User: The target is 2-dehydro-3-deoxy-phosphogluconate aldolase, a bacterial enzyme, and the binder is a 68-residue minibinder.

Target sequence: MTISPKAASLRAREICALAPIVPVLVVDDVTTARPLAEALIAGGLPSLEVTLRTPAAIEVIRVMSGVPDGHVGAGTLITPEDVRAAKEAGATFGASPGATDELLAACEAEDFPLLPGGRD

Starting binder: SKFIIYFNPKSLEQFKEFIDLFESRGKGNSLAKKIVKKLRKIYKRYRDLKDLEDEDPIFEVANSLENQ

In silico complex, binder last:
Amino acid sequence: MTISPKAASLRAREICALAPIVPVLVVDDVTTARPLAEALIAGGLPSLEVTLRTPAAIEVIRVMSGVPDGHVGAGTLITPEDVRAAKEAGATFGASPGATDELLAACEAEDFPLLPGGRD
Amino acid sequence: SKFIIYFNPKSLEQFKEFIDLFESRGKGNSLAKKIVKKLRKIYKRYRDLKDLEDEDPIFEVANSLENQ
């Protein structure tokens, strides 16, 4: 018994409509942080993952953490210092392209959830 | 005033449904409207490839906007 292409499409729609999507953000300019967070939250995406790949990233997290109804996380966590900085800035979750034992221990010590299958 | 947003839709059809939902929910937000406009252009480009089906591999979508 095989599912038709149309039936598979309807099932994918149902899954997408109910599943949270976490946009991954690369932000160079902290002045865009608040309007970007507000737009994504208004569009129904309240969980926001800010990558640590730009010099502005920690301050972007801080700004976005102040936007109501949003939940900000840090992507591209590599070191224990990344975890501490992200948490201090207001991030409540993280993601890593490849979690080392050192990073996992730091997340546990900080009570900082790390999403499974994290990517940049 | 630049940023990049990655969305990770699982299929072309999921991507379209996501854009429709995001547009509906974000009505009244001018930046959300700009994001939708860019996403619809990207959607049309992937649709025009014609080799994609609902079961095609997951792909990443990047959207870069200037805040004017």

Where do they meet?

Reply: The site comprises the target's V24–V27 strand, its T32–G43 helix and nearby loops. The binder's first strand pairs with that strand, and its helices cover the adjoining surface. All structures and changes in binding here come from computation, not measurement.

User: What happens to binding when the binder carries Y6W?

Reply: It probably deteriorates sharply. This strand position keeps its backbone hydrogen bond to target V24, but the side chain trades target V26 for R53, and binder I5 loses target L36. The bulkier ring may disturb the strand's seating.

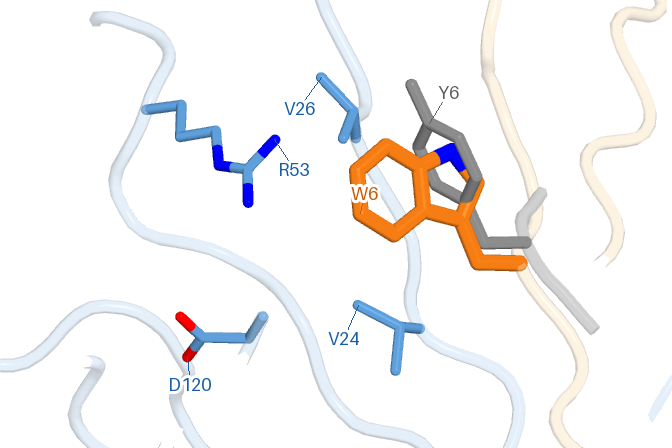
Y6W near target V24, V26 and R53, with the old side chain gray, the new orange and the target blue. The close-ups each come from a single predicted structure, whose polar contacts are dashed; the text follows the consensus of the predictions, so the two can differ.

User: Is N29L with A32Y predicted to strengthen or weaken binding?

Reply: To weaken it greatly. Binder N29, in a loop, rests against target A39, which A32 in the second helix grazes. The variant has no reliable pose. Crowding is plausible, but neither substitution is isolated.

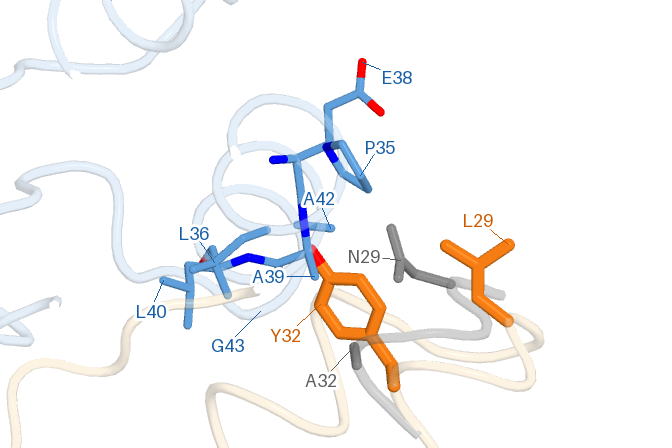
N29L and A32Y overlaid on the earlier pose, around target A39.

User: How does F18A affect the thermodynamic favourability of binding?

Reply: It goes far down in the prediction. From the binder's first helix, phenylalanine covers target I21 and L45, whereas alanine only brushes I21. Binder F7 picks up I21, but apparently cannot replace the lost hydrophobic burial.

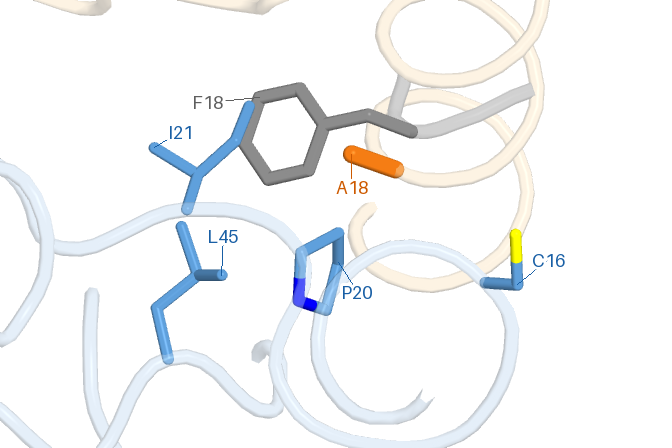
F18A beside target I21 and L45.

User: Should I prioritize L21F with L31A?

Reply: No, predicted binding falls steeply. In the first helix, position 21 goes from skimming target A17 and G43 to contacting G44. In the second, leucine covers target P35, L36 and A39, while alanine hardly reaches P35 and A39. That lost packing may matter, though the effects cannot be separated.

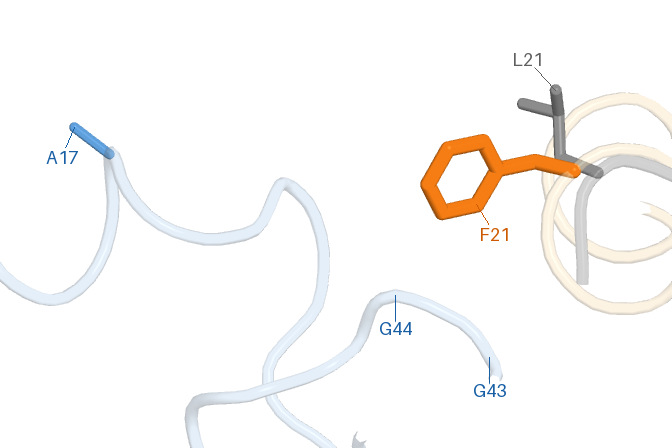
L21F near target A17, G43 and G44.

User: Tell me what R25K with V36A does to affinity.

Reply: It raises predicted affinity, making this variant the incumbent, the best design so far, on which the next step builds. Position 25, in the first helix, meets target G43 with either side chain. Binder position 36, in the second, has no lasting target contact either way. Binder A32 now settles against target A39, perhaps through subtle repacking, but neither substitution can claim the credit.

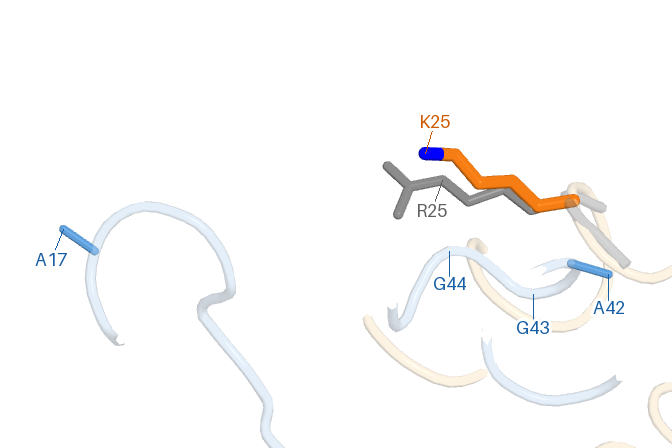
R25K beside target G43.

User: Does the K2Y variant lose or gain affinity?

Reply: It is predicted to lose a great deal. Lysine, in the binder's opening loop, lies loosely along target V26 to D29. Tyrosine contacts V26 and forms a backbone hydrogen bond there. Removing a positive charge near target D28 and D29 may outweigh that gain.

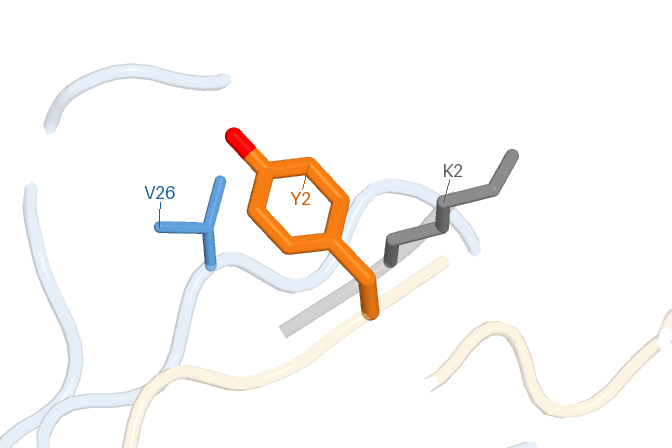
K2Y near target V26, with the old binder overlaid on the new pose.

User: What happens to binding with S1A and L31E?

Reply: It probably deteriorates badly, and no dependable pose emerges. In the incumbent, terminal S1 only grazes target D29, while L31 lies against target P35 and A39. A carboxylate on that nonpolar patch is the likelier cause, though it is not tested alone.

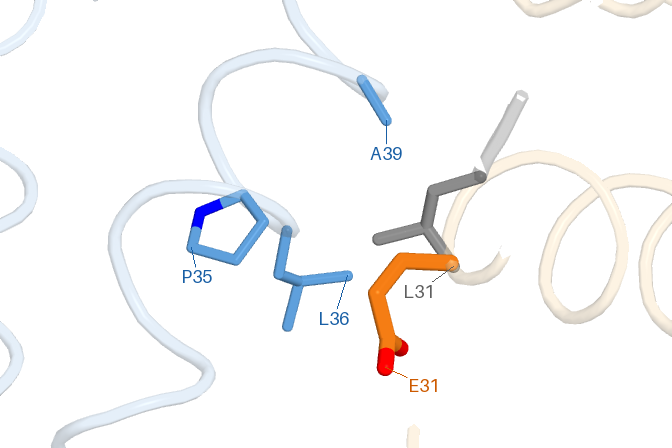
L31E beside target P35, L36 and A39.

User: Is Y6K predicted to strengthen or weaken binding?

Reply: Neither; it stays about the same, so the incumbent stands. Lysine gives up tyrosine's packing against target V24 and V26 and approaches the like-charged target R53, yet the backbone bond to V24 survives. Main-chain pairing seems to matter more here than the ring.

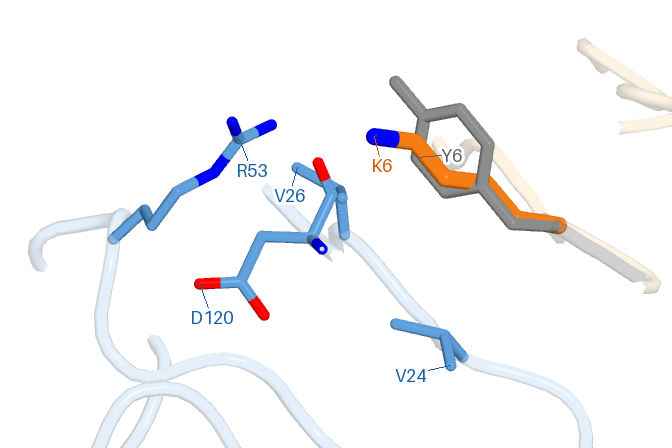
Y6K near target V24, V26 and R53.

User: How does F22L affect the favourability of binding?

Reply: It drops steeply in the model. Phenylalanine, in the first helix, spans target L40, G43 and L45, and leucine retains only G43. Binder Q14 gains target I21 and binder L31 gains target L36, but the smaller side chain presumably leaves this hydrophobic patch underfilled.

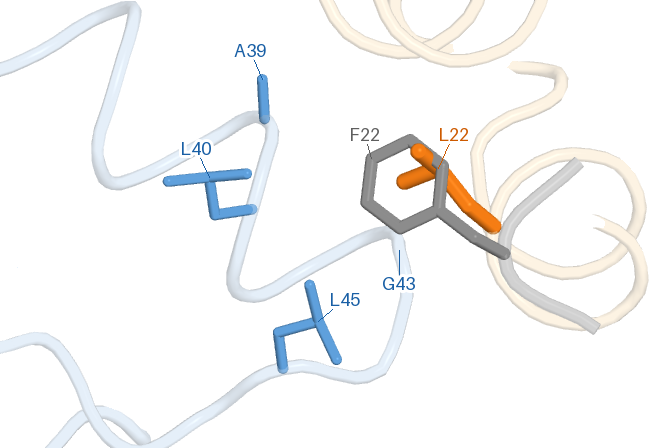
F22L beside target L40, G43 and L45.

User: Should I prioritize L31M?

Reply: No particular reason; predicted binding is essentially unchanged. Methionine keeps leucine's contacts with target P35 and A39 and adds L36. Either hydrophobic chain appears adequate, and the incumbent keeps leucine.

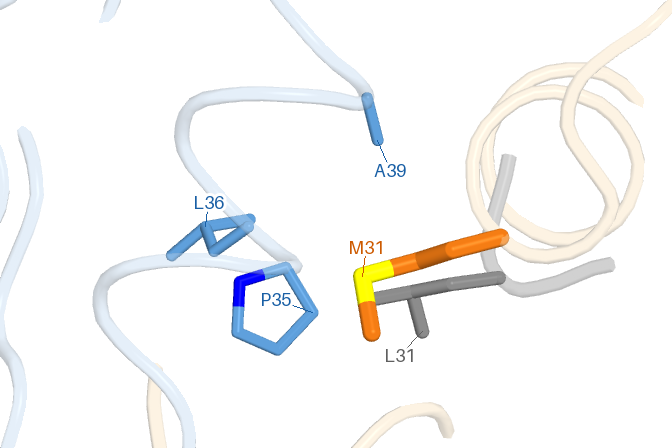
L31M against target P35, L36 and A39.

User: Tell me what F18M does to affinity.

Reply: It raises it in the prediction, giving a new incumbent. Methionine retains phenylalanine's contacts with target I21 and L45, and binder Q14 gains I21. Given the alanine result, this site seems to need a sizeable hydrophobic group, and a flexible one may fit better than a ring.

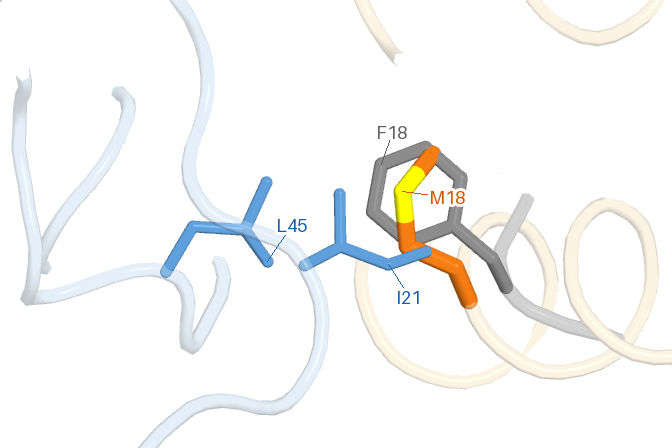
F18M against target I21 and L45.

User: Does I4L with Y6R lose or gain affinity?

Reply: It is expected to lose heavily. The strand slips its register: position 4's backbone bond moves from target V26 to V24, and position 6's from V24 to V22. Arginine contacts target V22, V24 and L115 and forms a salt bridge with E49, but binder K2 loses target D28, D29 and T32. The new contacts apparently cannot offset the shift, whichever substitution drives it.

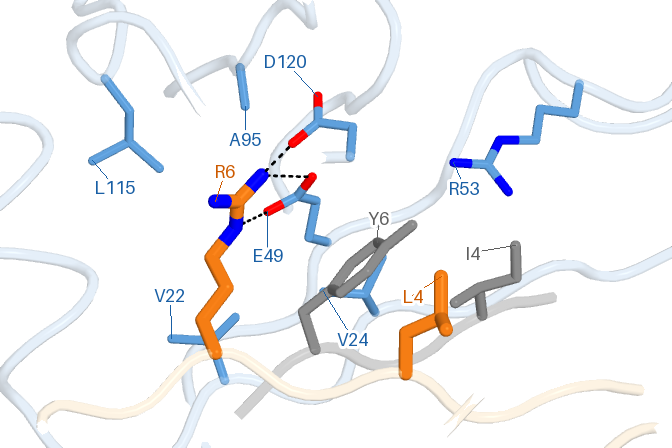
I4L and Y6R near target V22, V24 and E49, with the old binder overlaid on the new pose.

User: What happens to binding with Y6T?

Reply: It probably stays level, leaving the incumbent in place. Threonine, well suited to strands, keeps the backbone bond to target V24 without reaching V26. Binder K2 and F3 shed some packing around target D29 and T32, while S1 gains a hydrogen bond to D29. Again the ring looks dispensable.

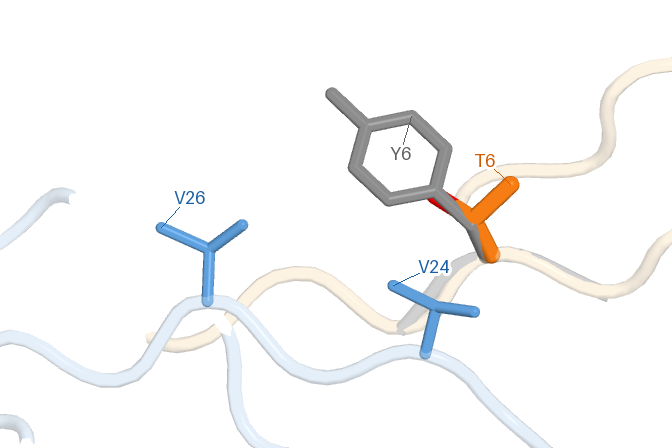
Y6T beside target V24 and V26.

User: Is Y6D with K25R predicted to strengthen or weaken binding?

Reply: To weaken it substantially. Aspartate keeps the bond to target V24 but loses V26, and the restored arginine still meets target G43. The lost contacts match those of Y6T, so they don't explain the drop. Aspartate's charge or poor strand propensity may contribute, as may the reversion.

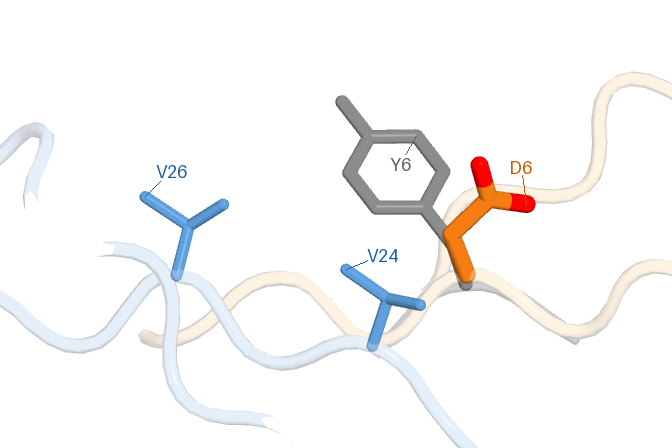
Y6D beside target V24 and V26.

User: How does F22Y affect the favourability of binding?

Reply: Computed favourability goes far down, and the pose becomes uncertain. Phenylalanine's niche among target L40, G43 and L45 probably offers neither room nor a polar partner for an added hydroxyl.

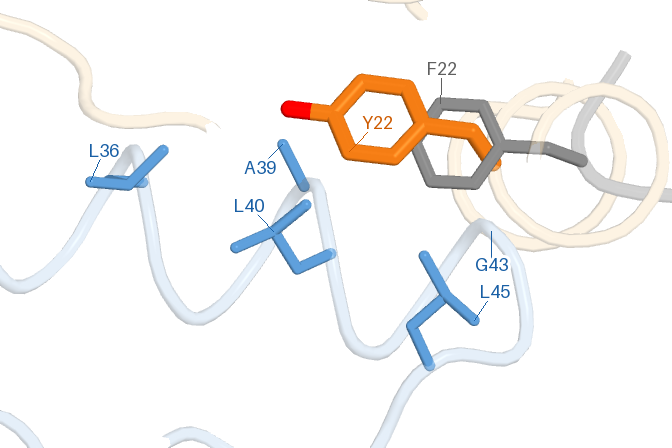
F22Y overlaid on the earlier pose, near target L40, G43 and L45.

User: Should I prioritize D54N?

Reply: No particular reason; expected binding is about unchanged, so it is not kept. Neither side chain at this binder loop position holds a target contact, which may be why the charge matters little.

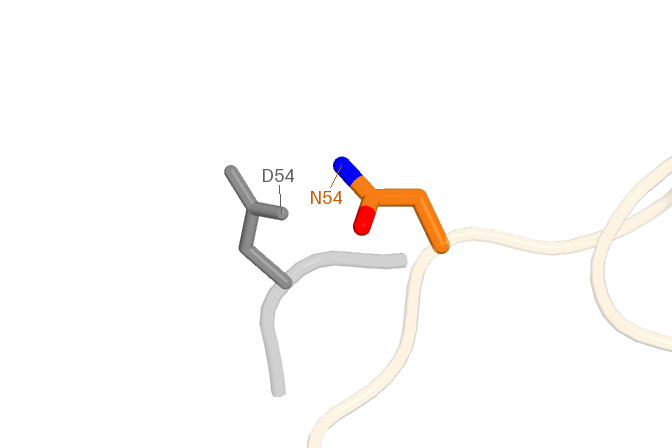
D54N, with the old binder overlaid on the new pose and no target residue close enough to draw.

User: Tell me what K34R does to affinity.

Reply: It leaves predicted affinity much as it is, and the incumbent stays. The swap preserves a positive charge in the second helix, where neither residue steadily engages the target.

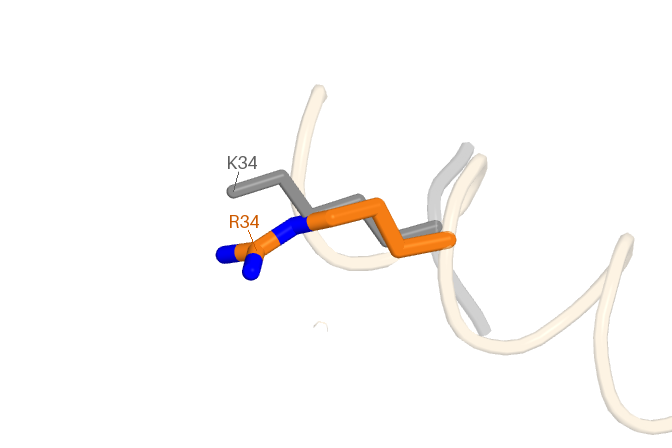
K34R, with no target residue close enough to draw.

User: Does the P9T variant lose or gain affinity?

Reply: Neither; modelled affinity is preserved, and proline stays. Threonine in this loop presses against target I21, which proline only brushes. Binder Y6 and N29 gain target V24 and A42, respectively, but binder F3, Q14 and M18 lose target T32, I21 and L45. The changes seem to cancel.

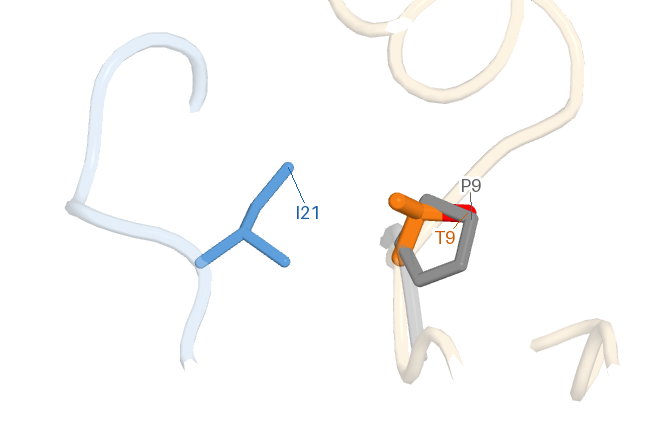
P9T beside target I21.

User: What happens to binding with Y6T and N8T?

Reply: It probably stays level, so neither is carried forward. Position 6 again keeps its bond to target V24 and loses V26, and binder K2 loses packing with target D29 and T32. Loop position 8 goes from no stable contact to grazing target R119, with no evident benefit.

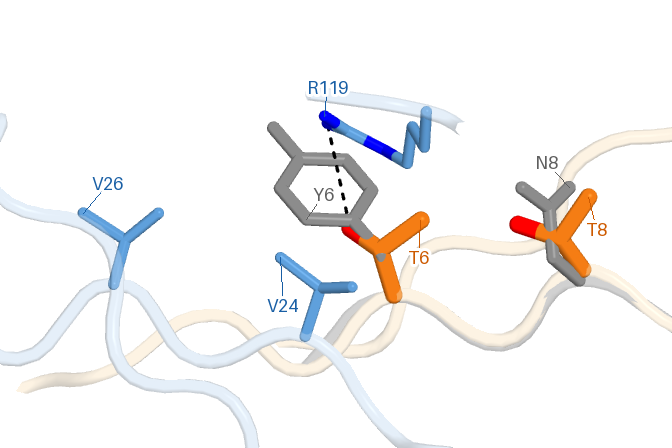
Y6T and N8T near target V24, V26 and R119.

User: Which design comes out best?

Reply: The one carrying F18M, R25K and V36A. It is predicted to bind better than the start, with a confidently modelled interface.

Final binder: SKFIIYFNPKSLEQFKEMIDLFESKGKGNSLAKKIAKKLRKIYKRYRDLKDLEDEDPIFEVANSLENQ

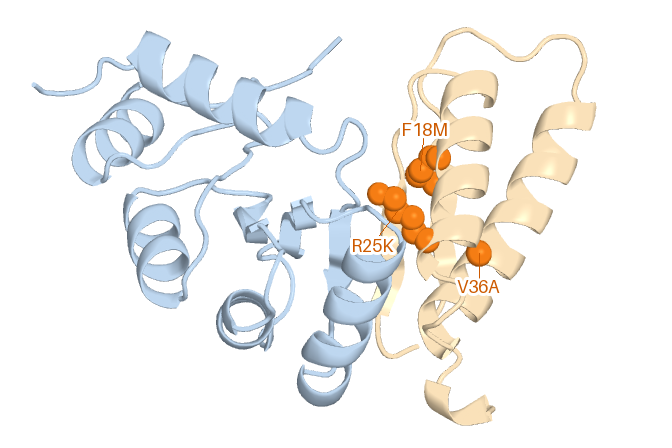
The final complex, with the target pale blue, the binder pale orange and the changed side chains as orange spheres.

User: What does this target want from a binder?

Reply: The predictions favor a strand held in register, with binder positions 4 and 6 backbone-bonded to target V26 and V24, and hydrophobic F3, I5 and F7 against target V27, L25 and P23. Position 6 accepts tyrosine, lysine or threonine. Lysine suits position 2, where the final design forms a salt bridge with target D29.

On the helices, they favor methionine at 18 over target I21 and L45, phenylalanine at 22 over target L40, G43 and L45, and leucine or methionine at 31 over target P35 and A39. K25 and A36 are supported only as a pair.

They disfavor tyrosine at 2, tryptophan at 6, alanine at 18, and leucine or tyrosine at 22. On weaker evidence from paired substitutions, they also argue against aspartate or arginine at 6, alanine or glutamate at 31, and added bulk at 29 and 32.